The target is a CheW-like domain-containing protein from Azospirillum.

Target sequence: MEAVEGERVAGYLILTDIEGRRHALRASTVLGISEADDFGDECLLQMPGGRLLRVKRSLDEILTWLC

Starting antibody Fv, with heavy (HC) and light (LC) chains each numbered sequentially: VH: EVQLVQSGAEVKKPGSSVKVSCKASGGSFSDKIFSWVRQAPGQGLEWMGAINHSRDVTNYAQKFQGRVTITADESTSTAYMELSSLRSEDTAVYYCARSETTLSELDYWGQGTLVTVSS VL: NFMLTQPHSVSESPGKTVTISCTRSSGSIGSNFVQWYQQRPGSAPTTVIYENDKRPSGVPDRFSGSIDSSSNSASLTISGLKTEDEADYYCQSYDSSDQILVFGGGTKLTVL

Co-folded model of the target and the binder:
């Protein structure tokens, strides 16, 4: 019943930010990804409109999900 | 299957150093994160530090900064933790643990190494 | 940086349900994932919950995890208690600012 992080639901990818809020986004709207800490535990996703989304996922995990 | 096999128990005198090894098998070595966690008798778990060899990143808990050194040897798939200036309160079981993707999750644990510091 | 506070001990009868709390002292409990580890006497810890509420393969579905923003805490719930569940349980989270792991103090579960 509940959308699972990393899965596509109706063409949307579900991600959880560091505030614990869920986001549904089209993979094609991710303009860039940067690691946000030295161990690679968190990333910043560059979104349209100058928006940054900080997520509790590694770069490799996010890239796997965007494919 | 992933296995972390640690070196055997050690008895040390105050003021000396100990170096505990953690040999990993299963999957690639250098891109994993190895943490060291200790547990004094009857006490809880205490994170000491971690290394990601491929990123050349090491971090230590403030309590151990200056006394602990965590290293890795890719050729032998072995992580090491060295603790210097040993005191009796350093008597504990020392665990290595491996994170598969992020430091935040300790997915596999070694069997533990008892280090006894006695005068 | 923050601390995670657990009750020192909890007890309950076989077949019943127990909940172990893990309260975060500052910042939001939802800011980083919470893991739960089980440690039986003489053994290394093993993961029973990761990413707040997920179970590794092999962990029975009677183990569940949750977080609650109003109390700023995580909870491990074990239903249908069995005598083999008697162990120490630790919560753990990540401190992004110092890039360290934080463990709770641990909870001894006794199954009567």

All structures and effects here are computed rather than measured, with each outcome drawn from a comparison of predicted interfaces.

Round 1 combines HC p.Thr101Ser, HC p.Thr102Leu and LC p.Tyr94Lys. HC Thr101 grazes target Ser58 and Glu61, HC Thr102 and LC Tyr94 rest against target Asp41, and the tyrosine hydrogen-bonds to target Asp37. Predicted binding is reduced, so the start remains the current lead. No reliable pose emerges to explain why.

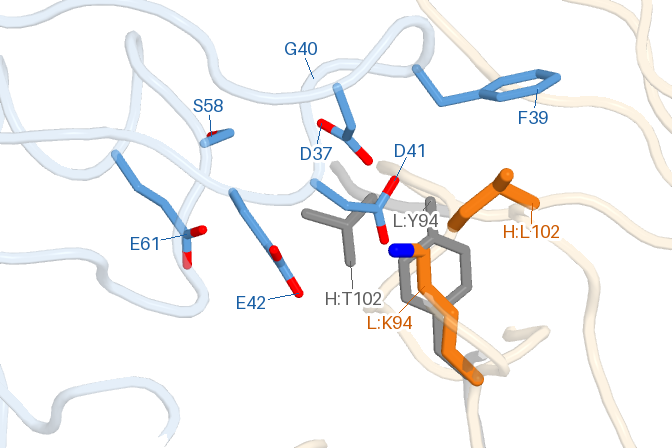
HC p.Thr102Leu and LC p.Tyr94Lys overlaid on the earlier pose near target Asp37 and Asp41, with old side chains gray, new ones orange and target residues blue. Dashes in these pictures mark polar contacts in a single prediction; the text counts only contacts that most of the models share.

Round 2 pairs HC p.Arg55Glu with LC p.Gln99His. The arginine forms a salt bridge with target Glu35 and touches target Phe39, while the glutamine hydrogen-bonds to target Asp38. The variant is expected to be a weaker binder. Its placement is uncertain, so repulsion from target Glu35 is only a possible cause.

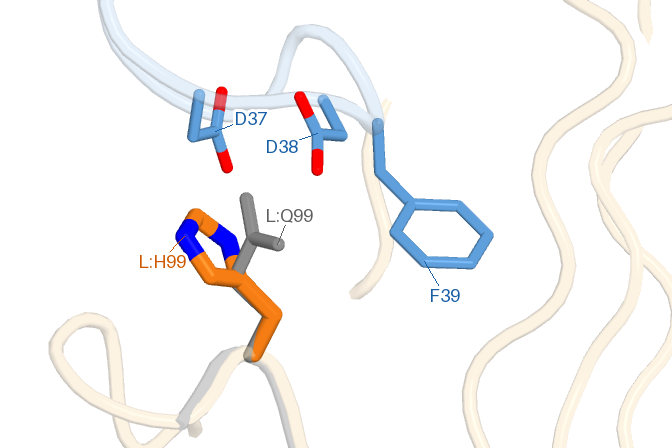
LC p.Gln99His overlaid on the earlier pose, beside target Asp37, Asp38 and Phe39.

Round 3 introduces HC p.Asn52Lys and LC p.Asn32Ser. HC Asn52 lies against target Phe39, and LC Asn32 just reaches target Glu42 and Lys56. Predicted binding is greatly improved, and this becomes the current lead. Both new residues keep the old contacts, while HC Thr101 settles against target Glu61 and LC Ser96 loses its hydrogen bond to target Glu42. A positive lysine may suit the acidic loop around target Phe39, but neither mutation is tested alone.

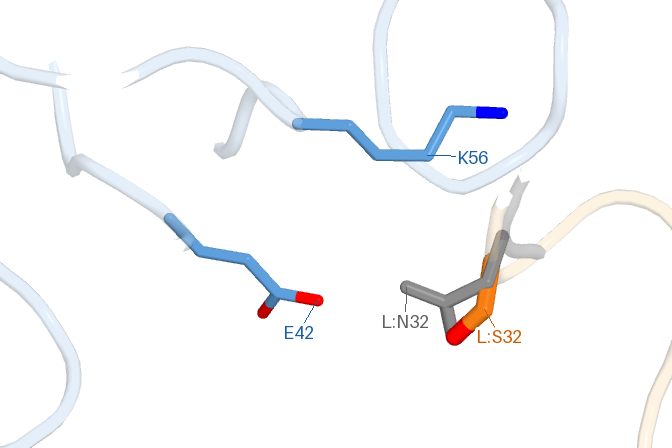
LC p.Asn32Ser with target Glu42 and Lys56.

Round 4 tests HC p.Leu103Phe with LC p.Tyr94Arg. The leucine contacts target Phe39 and bonds through its backbone to target Asp41; the tyrosine hydrogen-bonds to target Asp37. The pair is predicted to be deleterious. Phenylalanine preserves the leucine's contacts, and arginine trades the tyrosine's bond for salt bridges with target Asp41 and Glu42. HC Ser104 also loses its side-chain bond to target Asp41, so the bridges may not repay what they displace.

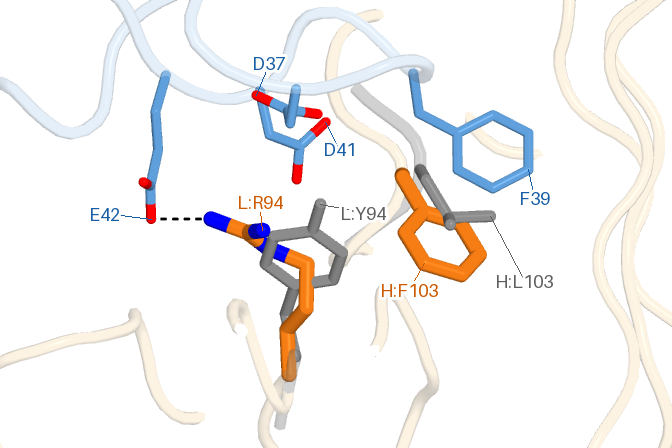
LC p.Tyr94Arg and HC p.Leu103Phe among target Asp37, Phe39, Asp41 and Glu42.

Round 5 makes one mutation, LC p.Asn52Asp, at a CDR-L2 position with no persistent target contact. It is predicted to be beneficial and joins the current lead. The aspartate only brushes target Lys56, which suggests electrostatic attraction without a fixed salt bridge.

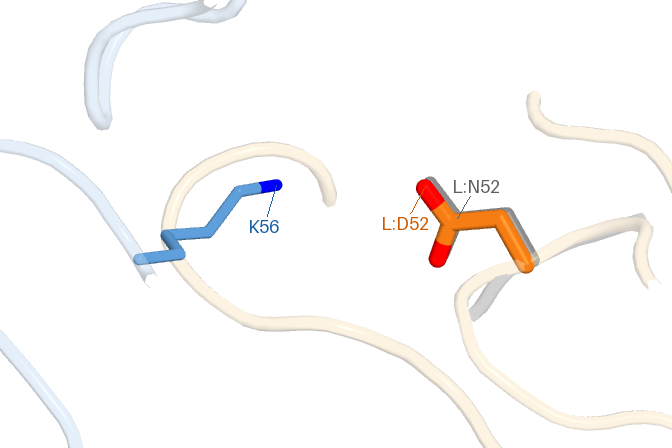
LC p.Asn52Asp near target Lys56.

Round 6 applies HC p.Asn59Leu, where the asparagine touches target Phe39, and LC p.Asp52Glu, at the fringe of target Lys56. A weaker binder is expected. Leucine keeps the ring contact, glutamate forms a salt bridge with target Lys56, and LC Gln99 gains a hydrogen bond to target Asp38. These apparently favorable contacts do not explain the result.

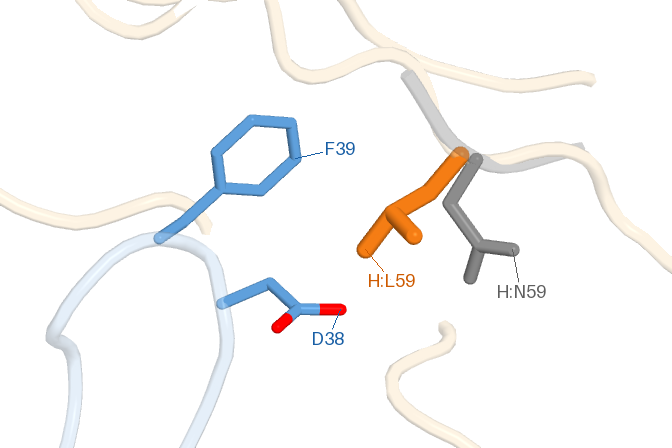
HC p.Asn59Leu beside target Asp38 and Phe39.

Round 7 tries LC p.Phe33Arg in CDR-L1, where the ring lies against target Lys56 and Arg57. Predicted binding is sharply reduced. Arginine touches both residues and adds a salt bridge to target Glu61, but puts its positive charge close to target Arg57. Repulsion and the loss of the flat ring probably outweigh that bridge.

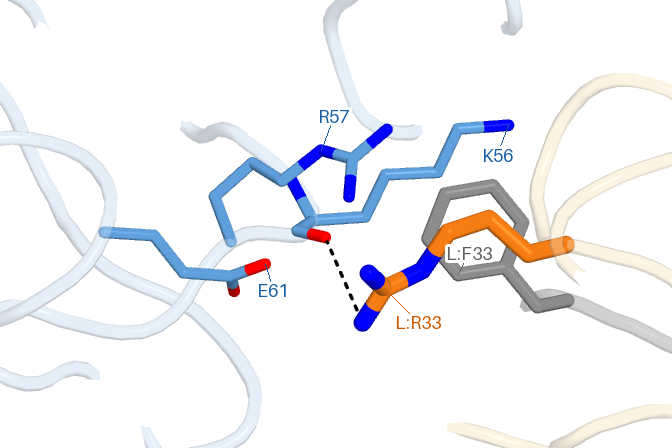
LC p.Phe33Arg with target Lys56, Arg57 and Glu61.

Round 8 couples LC p.Phe33Tyr, at that same ring, with LC p.Gln99Gly. The glutamine contacts target Asp37 and Asp38 and hydrogen-bonds to the latter's backbone. This variant is expected to be a much weaker binder. Tyrosine retains the packing and adds a hydrogen bond to target Glu5, whereas glycine holds no lasting contact. Losing the glutamine seems the likelier cause, though the effects are not separated.

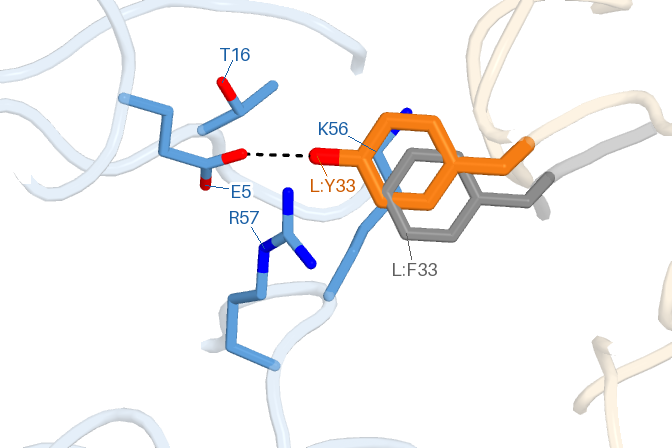
LC p.Phe33Tyr with target Glu5, Thr16, Lys56 and Arg57.

Round 9 brings LC p.Ser32Asp and LC p.Tyr94Asn. The serine skims target Glu42 and Lys56; the tyrosine bonds to target Asp37 and leans on target Asp41 and Glu42. The combination is predicted to be strongly deleterious. Without a dependable pose, lost ring packing and an extra acid near target Glu42 remain tentative explanations.

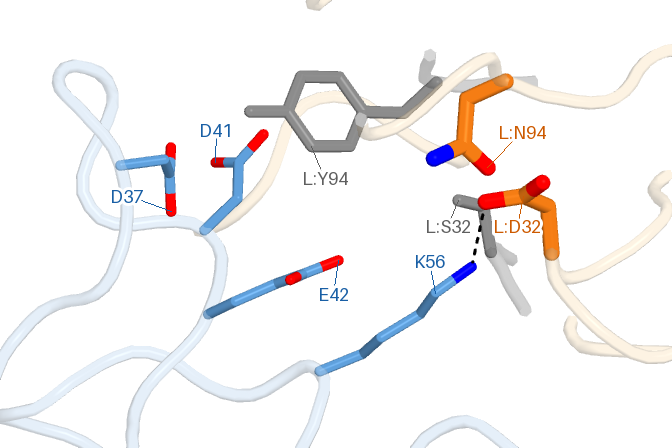
LC p.Tyr94Asn and LC p.Ser32Asp with target Asp37, Asp41, Glu42 and Lys56.

Round 10 combines HC p.Thr102Gly, LC p.Tyr94Arg and LC p.Gln99His. Between them, the original residues cover target Asp37, Asp38, Asp41 and Glu42. Predicted binding is greatly reduced. Arginine again bridges to target Asp41 and Glu42, but glycine makes only glancing contact, and the hydrogen bonds to target Asp37 and the target Asp38 backbone disappear. Added charge apparently cannot replace a close fit to this loop.

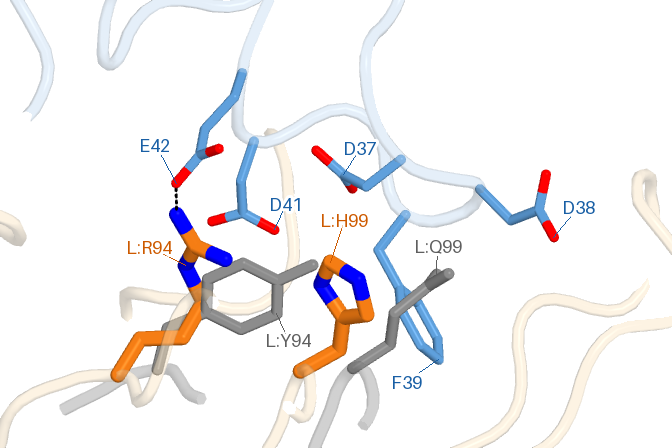
LC p.Tyr94Arg and LC p.Gln99His with target Asp37, Asp38, Asp41 and Glu42.

Round 11 tests HC p.Leu103Phe, LC p.Asp52Asn and LC p.Gln99Arg. The leucine engages target Phe39 and Asp41, the aspartate lightly meets target Lys56, and the glutamine holds target Asp37 and Asp38. A far weaker binder is expected, and its pose is unresolved. Undoing round 5 plausibly contributes.

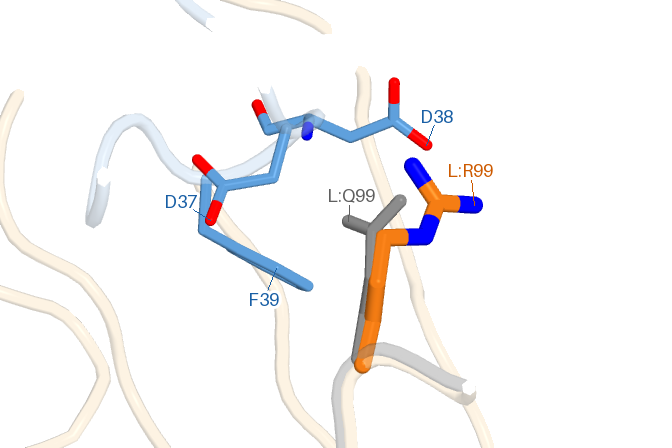
LC p.Gln99Arg overlaid on the earlier pose, near target Asp37, Asp38 and Phe39.

Round 12 repeats HC p.Leu103Phe and LC p.Tyr94Arg on the current lead, where the leucine meets target Phe39 and the tyrosine bonds to target Asp37. Here the pair is predicted to be strongly deleterious. The salt bridges of round 4 return in place of the tyrosine's bond, and LC Gln99 loses its packing and backbone bond with target Asp38. The substitutions may disturb their neighbors' fit.

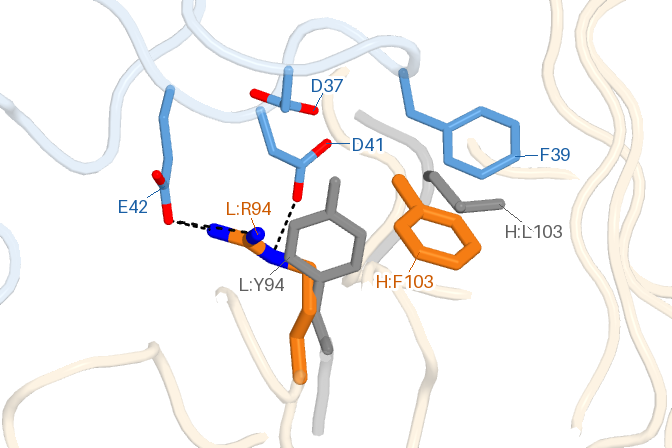
LC p.Tyr94Arg and HC p.Leu103Phe beside target Asp37, Phe39, Asp41 and Glu42.

Round 13 makes LC p.Ser31Ile, replacing a serine in faint contact with target Ile18, Glu42 and Lys56. Predicted binding is severely reduced. The pose shifts, leaving isoleucine just within reach of target Arg54. HC Lys52 and Arg55 gain bonds to the target's acidic loop, but HC Leu103 and Ser104 lose their hydrogen bonds to target Asp41. A branched hydrophobic side chain may not fit here in the original orientation.

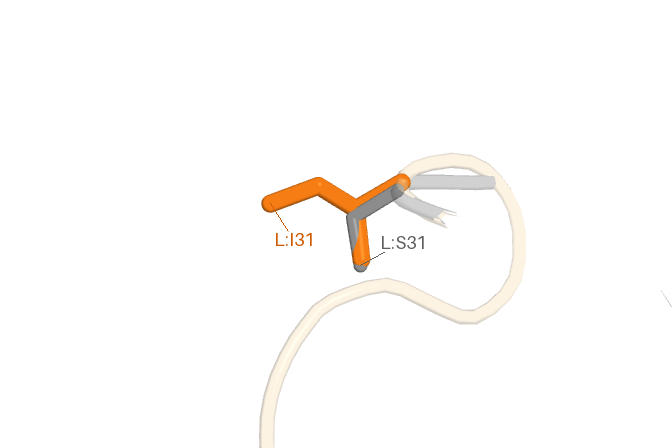
LC p.Ser31Ile with the old binder overlaid on the new pose and no target residue near enough to draw.

Round 14 pairs HC p.Thr101Glu with LC p.Ser31Gly. The threonine rests on target Glu61, and the serine makes the faint contacts just described. Predicted binding is essentially unchanged, and the current lead stays. Glutamate hydrogen-bonds to target Ser58 but approaches the like-charged target Asp60, effects that may cancel. Glycine skirts target Ile18 through Gly20 and Lys56.

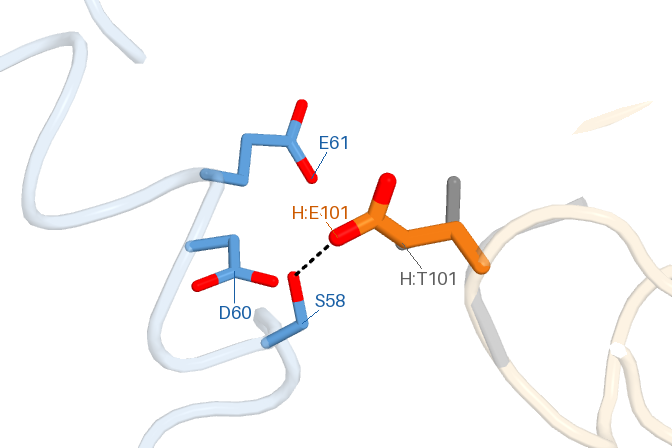
HC p.Thr101Glu with target Ser58, Asp60 and Glu61.

Round 15 applies HC p.Lys52Arg and LC p.Gln99Gly. The lysine lies against target Phe39, and the glutamine against target Asp37 and Asp38. The result is expected to be a much weaker binder. Arginine adds a hydrogen bond to the backbone of target Phe39, which glycine scarcely reaches. As in round 8, loss of the glutamine's contacts is the likely cost.

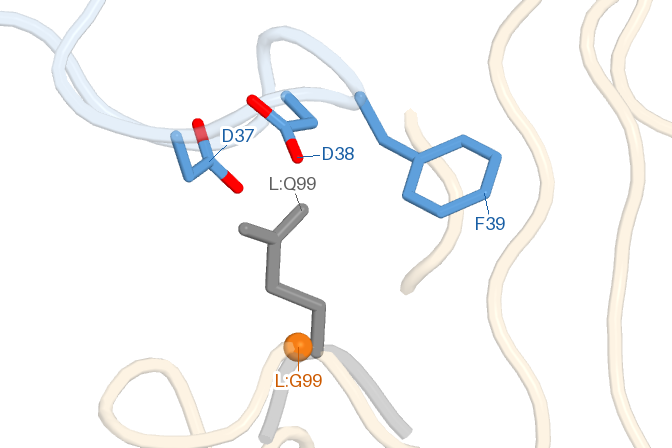
LC p.Gln99Gly with target Asp37, Asp38 and Phe39.

Round 16 introduces LC p.Ser31Pro and LC p.Ser32Glu, where both serines graze target Glu42 and Lys56. Together they are predicted to be highly deleterious. Proline packs against target Ile18 and makes a backbone hydrogen bond to target Lys56, while glutamate sits close to target Glu42. Repulsion between the acids, a stiffened CDR-L1, or both could be responsible.

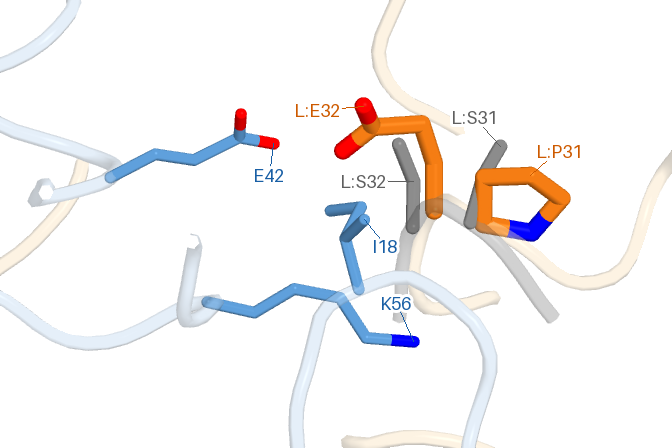
LC p.Ser31Pro and LC p.Ser32Glu with target Ile18, Glu42 and Lys56.

Round 17 combines HC p.Ser104Asn, LC p.Gly30Val and LC p.Ser31Asn. HC Ser104 bonds to target Asp41 through both backbone and side chain, the LC Gly30 backbone bonds to target Lys56, and LC Ser31 brushes target Ile18. Predicted binding is improved, and all three enter the current lead. Both backbone bonds survive, although the side-chain bond is lost. Valine now rests against target Glu19 and LC Asn31 hydrogen-bonds to the backbone of target Ile18, so a broader CDR-L1 contact may explain the gain.

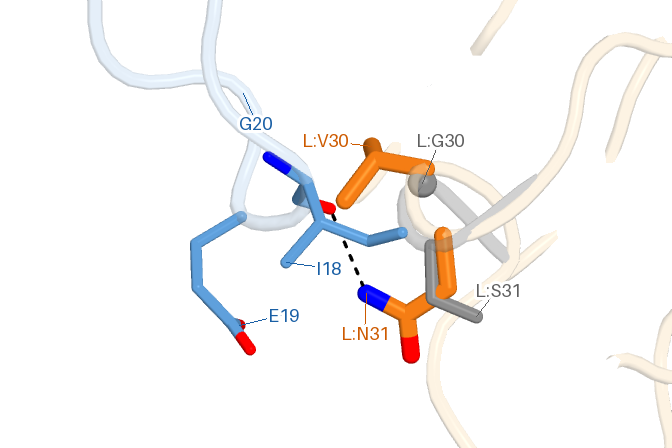
LC p.Gly30Val and LC p.Ser31Asn with target Ile18, Glu19 and Gly20.

The best design overall is that of round 17, which is expected to be a much stronger binder than the start. It carries HC p.Asn52Lys and p.Ser104Asn, with LC p.Gly30Val, p.Ser31Asn, p.Asn32Ser and p.Asn52Asp, and its interface is modelled with confidence.

Final sequence: VH: EVQLVQSGAEVKKPGSSVKVSCKASGGSFSDKIFSWVRQAPGQGLEWMGAIKHSRDVTNYAQKFQGRVTITADESTSTAYMELSSLRSEDTAVYYCARSETTLNELDYWGQGTLVTVSS VL: NFMLTQPHSVSESPGKTVTISCTRSSGSIVNSFVQWYQQRPGSAPTTVIYEDDKRPSGVPDRFSGSIDSSSNSASLTISGLKTEDEADYYCQSYDSSDQILVFGGGTKLTVL

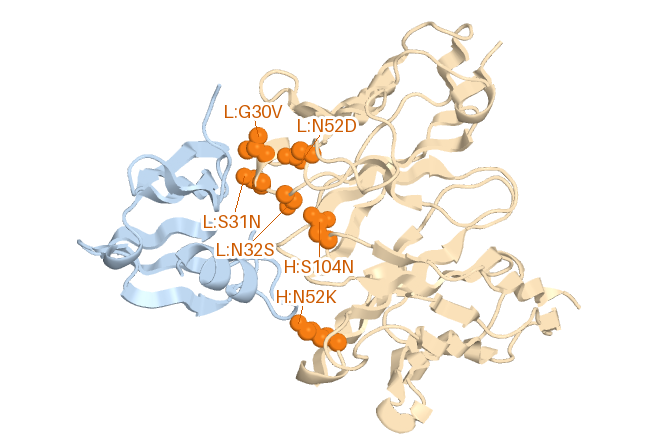
The whole final complex, with the target pale blue, the binder pale orange and side chains that differ from the start as orange spheres.

The predictions favor a close fit to the target's acidic loop from Asp37 to Glu42. HC Ile33, Ala50, Lys52, Val57, Asn59 and Leu103 supply packing around target Phe39, positive HC Arg55 pairs with target Glu35, and the backbones of HC Leu103 and Asn104 hold target Asp41. Neutral hydrogen-bonding side chains, LC Tyr94 and Gln99, appear to suit target Asp37 and Asp38. Every variant replacing either fares worse, although each also carries other mutations.

Around target Lys56 and Arg57, the predictions favor an aromatic ring at LC Phe33 with acidic LC Glu51 and Asp52 nearby. LC Val30 and Asn31 extend the packing and hydrogen bonding to target Glu19 and Ile18. The predictions argue against arginine at LC 33, isoleucine at LC 31 and, less certainly, acids at LC 32, phenylalanine at HC 103 and salt bridges gained at the expense of existing hydrogen bonds.